# Fitting a minibinder to a Steinernema Skp1-related protein

How can a small protein cover an oily surface while accommodating the charges around it? This site, on a Skp1-related protein from Steinernema, mixes hydrophobic helical residues with lysine, arginine and acidic side chains. The starting binder met it with two helices and a connecting loop, 65 residues in all. Every structure and binding effect described here was computed, not measured.

Target sequence: MTTFRLQSKDGELVEISSEALQQSITLRTMIEGTDLESGDTPIPLDNLDGATIRKVVEWCEKHKKDAEPQPEPSEPGPKPAQPPFDMTPWDRQFLGVDAISIPEMATLIQAANYLDIPLLYKYCCKRIFLDYIKDRSVEQLRAVFEPREESAPPNN

Starting binder: SDRRRFDEAIRSLSSFIRRVKRRQRENGLPDDDDNFVDQMTDDDFAEFRSLPIIILSLYLILRAQ

Backbone model:
């Protein structure tokens, strides 16, 4: 069994199995383009903190048996059969409001975009819609996503 | 400015949701929030997927100021 080590911007090392790594098109491409299969040198992820990398790795390990995503093709039309969009109970809890705050979701979705992990990105988008977007006015949306300087929650 | 871009992204998101819900209703699809994202066309989802990343990226930039 082959593993790789990911290094956070704060120097933390997080291991990922080669099977789980395949969910990231970016990491897969890096490995295919270099001789990093030995695991001798950690893969630096200078934009990501260790907590975010741990969350990404946990998701990828849980989903390592899923089909490997492919880079966007130039072919026309929708993709062939896709994995179901219904999240498992594990995914609902993993990405739910009780497990992840808005700042953590912000770093996680940026990580999923940076590492090009399409299914995680889609799950984050669906979670964000259900938890923060549906049934909200422009003002309510602004209040949900706007960082505040120190104030308590906006209403009583 | 980043504040103006954030406000524009929020308005774009609200407008997008309204347009897609109207189109789904006109096409006879259920008005069900649990299926809203799953009922999007590929083109609509491509637009939708970019909006949360834009908003959250601006959130992080504004928070860091």
């Amino acid at each position: 069994m082959t593993t790789f080590r990911l290094q956070s911007k704060d120097g933390e090392l997080v291991e990922i199995s080669s099977e789980a790594l395949q969910q990231s098109i970016t990491l897969r491409t890096m490995i295919e383009g270099t001789d990093l299969e030995s695991g001798d040198t950690p893969i630096p992820l200078d934009n990501l903190d260790g907590a975010t990398i741990r969350k990404v790795v946990e998701w990828c390990e849980k989903h390592k048996k899923d089909a490997e995503p492919q880079p966007e093709p130039s072919e026309p039309g929708p993709k062939p059969a896709q994995p179901p969009f219904d999240m498992t109970p594990w995914d609902r809890q993993f990405l739910g409001v009780d497990a992840i705050s808005i700042p953590e979701m912000a770093t996680l979705i940026q990580a999923a975009n940076y590492l090009d992990i399409p299914l995680l990105y889609k799950y984050c988008c669906k979670r964000i819609f259900l938890d923060y977007i549906k049934d909200r006015s422009v003002e309510q949306l602004r209040a949900v996503f706007e960082p505040r300087e120190e104030s308590a929650p906006p209403n009583n | 400015s980043d504040r103006r871009r954030f406000d524009e992204a929020i308005r774009s998101l609200s407008s997008f949701i309204r347009r897609v819900k109207r189109r789904q209703r006109e096409n006879g699809l259920p008005d069900d929030d649990d299926n809203f994202v799953d009922q999007m066309t590929d083109d609509d989802f491509a637009e939708f997927r970019s909006l949360p990343i834009i908003i959250l990226s601006l959130y992080l930039i504004l928070r860091a100021q």

## The second helix

The first trial combined I53W and L62M. Binder Ile53 had rested against target Ile109, Gln110, Asn113 and Tyr121, and binder Leu62 against target Pro147. The pair was predicted to be neutral and was not kept. Methionine preserved the proline contact, while tryptophan, despite its bulk, touched only Gln110 and Asn113.

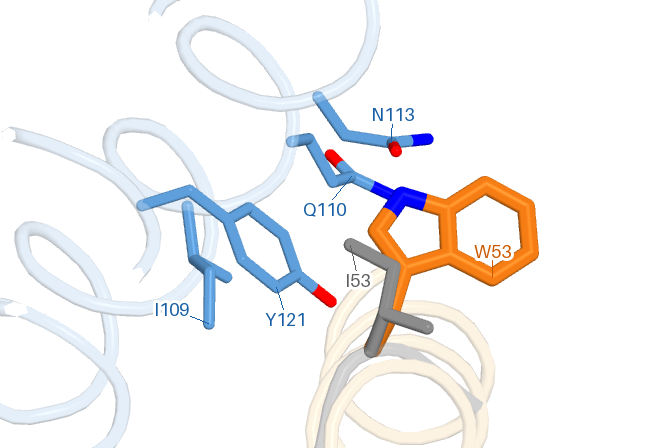
I53W beside target Ile109, Gln110, Asn113 and Tyr121, with the old side chain gray, the new one orange and target residues blue. Only one of the repeated predictions is pictured each time, with dashes for its possible hydrogen bonds; the text follows the consensus of the predictions, so the two can differ.

## The first helix and its surroundings

I10K replaced an isoleucine nestled against target Val138 and Leu141. The predicted effect was strongly negative, and the edit was dropped. No reliable binding arrangement emerged, probably because these hydrocarbon neighbors could not compensate lysine's charge for losing water.

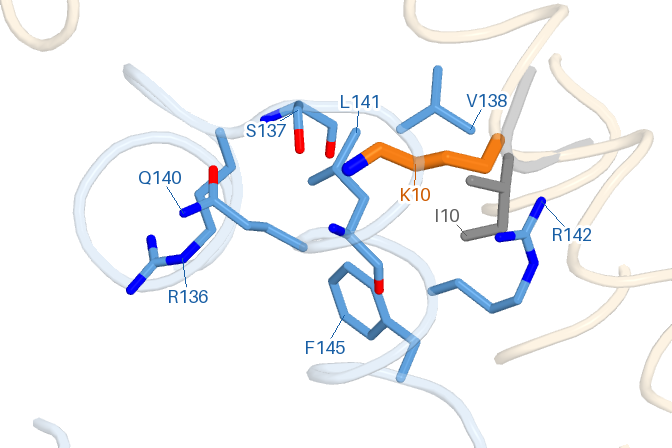
I10K overlaid on the earlier pose, near target Val138, Leu141 and Phe145.

One helical turn along, L13R changed the leucine touching target Ile133. It was expected to reduce affinity sharply and was discarded. The binder again lacked a dependable placement, suggesting that this hydrophobic face tolerated charge poorly.

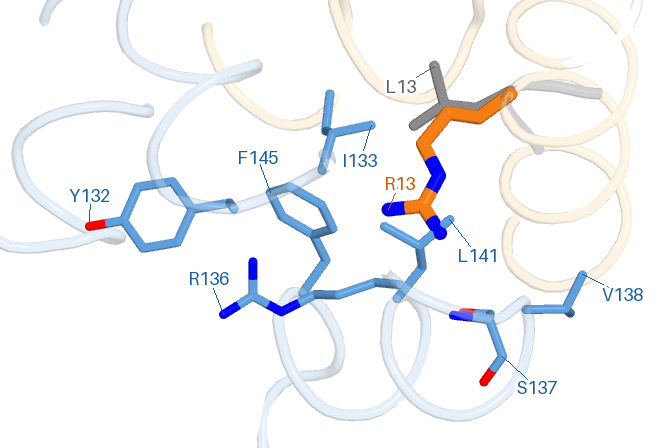
L13R overlaid on the earlier pose, near target Ile133, Val138 and Leu141.

The next trial joined L13R with R3L, V37N and F45L. Binder Arg3 had formed a salt bridge with target Glu146, while Val37 and Phe45 had touched target Phe129 and Lys122, respectively. This variant was predicted to bind far more weakly, leaving the starting design in place. Its position was uncertain, and since L13R alone could explain that, the other edits could not be judged.

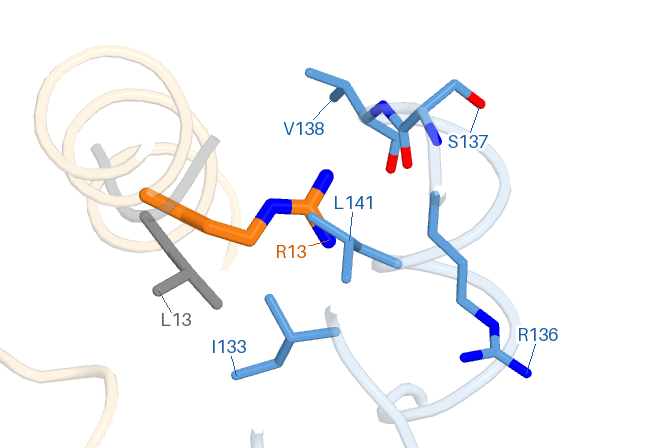
L13R from the combined variant, overlaid on the earlier pose near target Ile133 and Leu141.

## The end of the loop

M40F altered a loop methionine with no consistent target contact. It was predicted to boost binding and gave a new best design so far. Phenylalanine only grazed target Gln82, but binder Asp34 gained a backbone hydrogen bond with target Lys126, which binder Val37 now also touched. The benefit may have come indirectly, through loop shape.

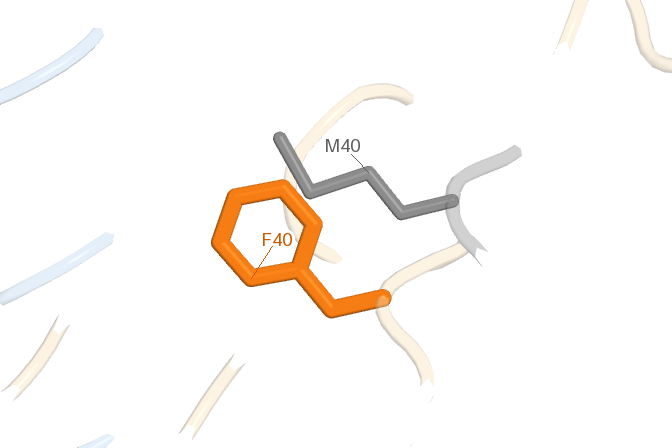
M40F, with no target residue close enough to draw.

F40L then replaced that ring, with its glancing contact to target Gln82. The edit was expected to enhance affinity further and was carried forward. Leucine had no lasting target partner. Elsewhere, binder Leu56 reached target Ile128, while the Asp34 hydrogen bond disappeared. These contacts did not clearly explain the gain.

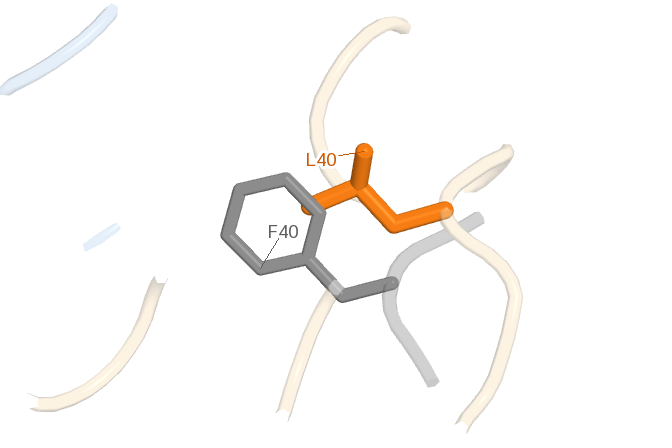
F40L, with no target residue within drawing range.

## The charged margins

D7R and A46R came together. Binder Asp7, in the first helix, had formed a salt bridge with target Arg142; Ala46, in the second, had no regular partner. The pair was predicted to be beneficial and joined the best design so far.

Binder Arg7 lay against target Arg142 and formed salt bridges with Glu146 and Glu149. Binder Arg46 paired with target Glu72, though near the positive Lys79. Attraction to the glutamates plausibly outweighed the repulsions, but neither edit was tested alone.

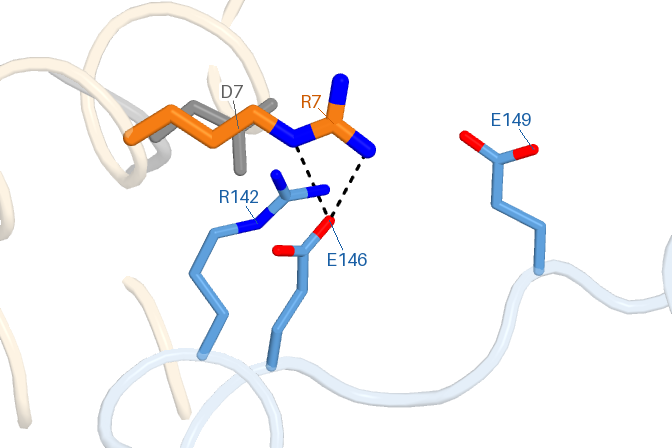
D7R among target Arg142, Glu146 and Glu149.

## Along the second helix and loop

Y59H replaced a tyrosine lying against target Ile102, Pro103, Phe145 and Pro147. The predicted effect was neutral, so tyrosine stayed. Histidine retained Ile102 and Pro147 and formed a hydrogen bond to the backbone of Phe145, perhaps offsetting its reduced packing.

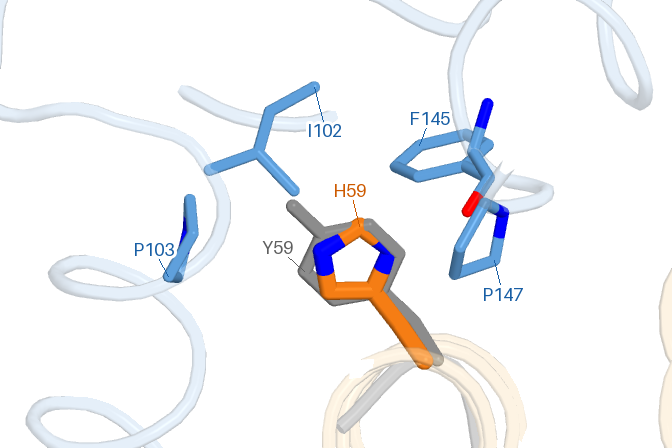
Y59H beside target Ile102, Pro103, Phe145 and Pro147.

L56M changed a leucine that touched target Ala106, Ile128 and Phe145. It was expected to leave affinity essentially unchanged and was not adopted. Flexible methionine additionally reached target Ile102, Met105 and Ile109, but leucine apparently filled the space well enough already.

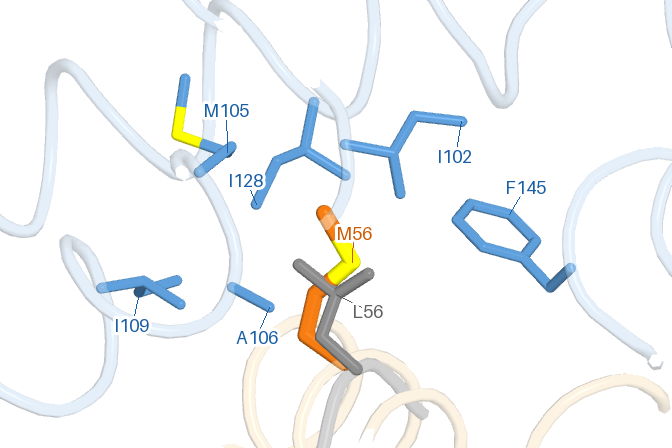
L56M among target Ile102, Met105, Ala106, Ile109, Ile128 and Phe145.

Y59H returned alongside D42P, F45Y and L62I. Besides the Tyr59 contacts above, binder Asp42 had touched target Lys79, Phe45 had touched target Lys122 and Cys125, and Leu62 had touched target Pro147. The variant was predicted to bind more tightly, and all four edits were retained.

Binder His59 again made its hydrogen bond, Tyr45 kept only target Lys122, and Ile62 kept target Pro147. Binder Pro42 had no steady contact but may have stabilized the start of its helix, where proline often fits. Binder Asp38 gained a salt bridge with target Lys122, although Arg46 lost its own. Both shifts had also accompanied Y59H alone, so the source of the improvement remained unclear.

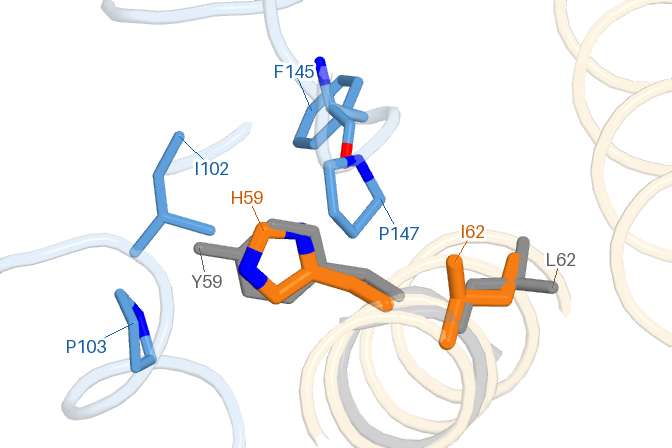
Y59H and L62I beside target Ile102, Pro103, Phe145 and Pro147.

Another trial combined F36V, R49A, S57H and H59M. Binder Phe36 had rested on target Phe129. Binder Arg49, Ser57 and His59 had formed hydrogen bonds with target Tyr121, Gln110 and Phe145, respectively, the first and last involving backbone. The set was predicted to diminish binding greatly and was set aside.

Binder Val36 still touched target Phe129, and Met59 lay against target Ile102, Phe145 and Pro147. However, binder Ala49 lost contact and His57 merely brushed target Gln110. The missing hydrogen bonds may have mattered, though no single edit could be blamed.

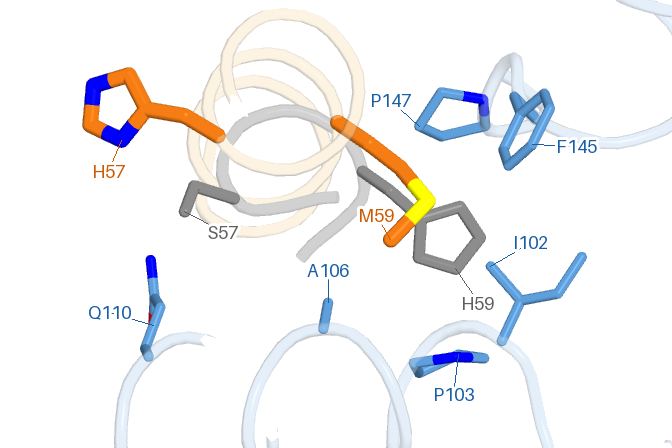
H59M and S57H near target Ile102, Gln110, Phe145 and Pro147.

## The first helix and loop

I10V shortened the isoleucine, which by now touched target Val138, Leu141, Arg142 and Phe145. The edit was predicted to be neutral and was not retained. Valine kept Leu141 and Arg142, while binder Ser14 reached target Val138. Set against the lysine result, this suggested that hydrophobic character mattered more than exact size.

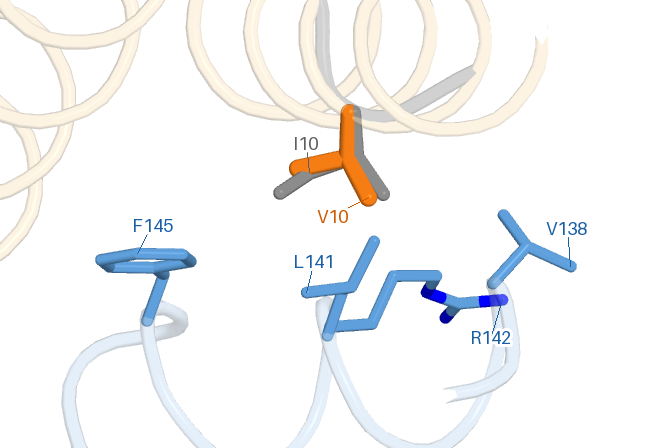
I10V beside target Val138, Leu141, Arg142 and Phe145.

F36R replaced the loop phenylalanine resting on target Phe129. A large reduction in affinity was expected, so phenylalanine remained. The binder could not be placed with confidence. Arginine can interact with aromatic rings, but here it apparently could not substitute for nonpolar packing.

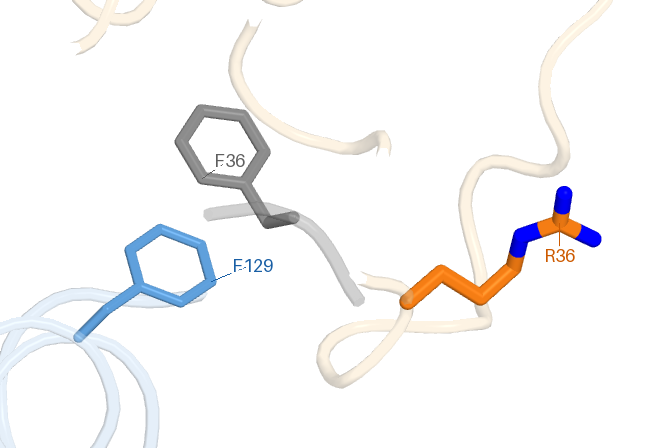
F36R overlaid on the earlier pose beside target Phe129.

F6L, R11P, N35V and F36L were tried together. Binder Phe6 had contacted target Phe145 and Glu146, Arg11 had skimmed target Val138, Asn35 had lacked a steady partner, and Phe36 had touched target Phe129. The combination was predicted to be severely deleterious and was dropped. No trustworthy pose emerged. Proline may have disrupted the first helix, or the loop may have needed its ring, but the trial could not separate these causes.

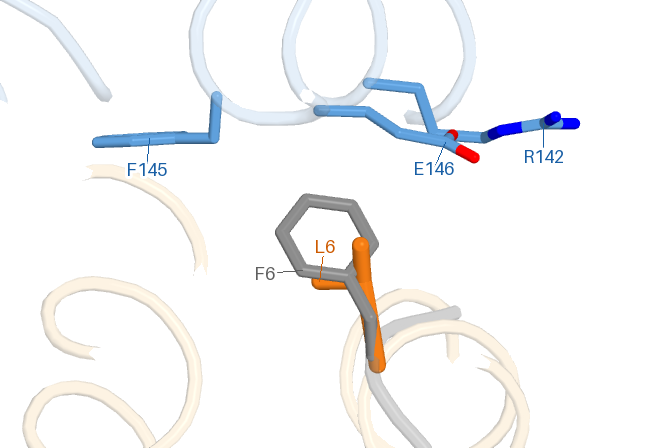
F6L from the combined variant, overlaid on the earlier pose near target Arg142, Phe145 and Glu146.

F6R changed only the ring touching target Phe145 and Glu146. It was predicted to bind much more weakly and was not kept. Arginine touched both residues, but binder Arg7 lost its salt bridge with target Glu146, Arg3 its hydrogen bond to the target Pro147 backbone, and Ile53 its contact with target Ile109. Another positive charge beside Arg3 and Arg7 may have unsettled the interface.

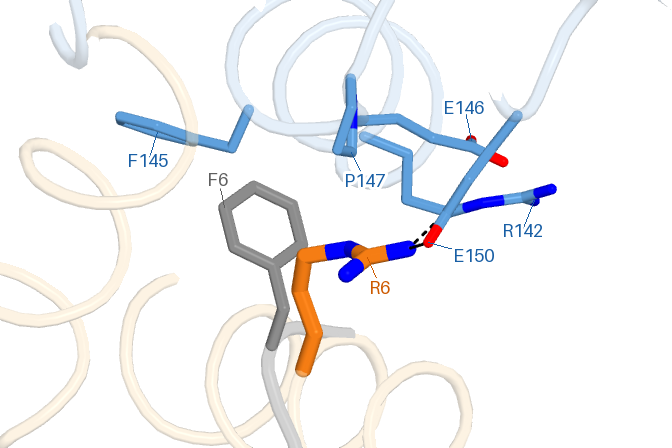
F6R near target Arg142, Phe145, Glu146 and Pro147.

F6L alone replaced the same ring against target Phe145 and Glu146. Its predicted effect was neutral, and the best design so far stood. Leucine kept only Glu146, suggesting that a nonpolar side chain sufficed without being aromatic. The large predicted loss in the earlier combination therefore probably involved the other edits.

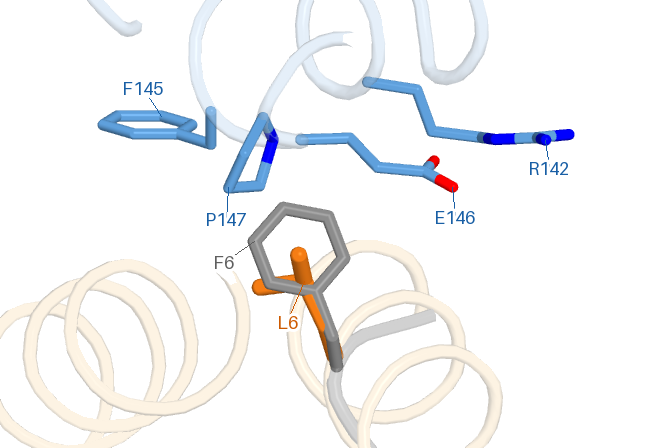
F6L near target Arg142, Phe145, Glu146 and Pro147.

## What the target asks of a binder

The overall best design carried D7R, M40L, D42P, F45Y, A46R, Y59H and L62I. It had a confidently modelled interface and was predicted to bind far more tightly than the start.

Final binder: SDRRRFREAIRSLSSFIRRVKRRQRENGLPDDDDNFVDQLTPDDYREFRSLPIIILSLHLIIRAQ

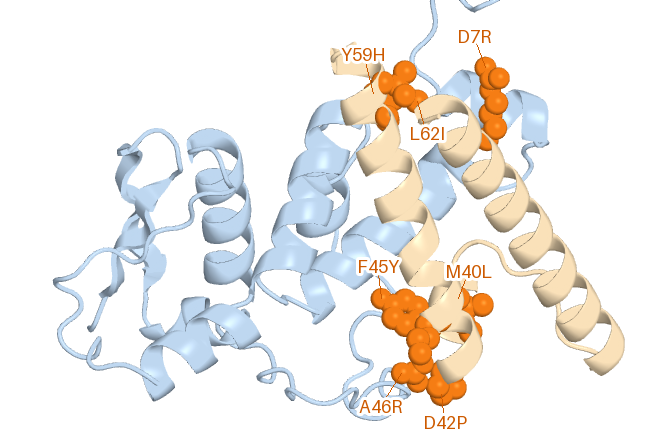
The final complex, with the target pale blue, the binder pale orange and side chains differing from the start as orange spheres.

The predictions favor nonpolar side chains at binder positions 6, 10, 13 and 36, facing target Phe145, Leu141, Ile133 and Phe129, respectively. Leucine can serve at 6 and valine at 10. Hydrophobic residues at binder positions 53 and 56 cover the patch around target Ala106, Ile109 and Ile128, with no predicted reward for the larger or longer replacements tried. Tyrosine or histidine suits binder position 59, and leucine is preferred at 40, perhaps for loop shape.

At the margins, the favored design pairs binder Arg3 and Arg7 with target Glu146, and binder Asp38 with target Lys122 and Lys126. It also keeps the hydrogen bonds of binder Arg49 and Ser57, although none of these polar contacts was tested in isolation. Above all, the predictions favor avoiding positive charge at binder positions 6, 10, 13 and 36, and, less certainly, proline within the first helix.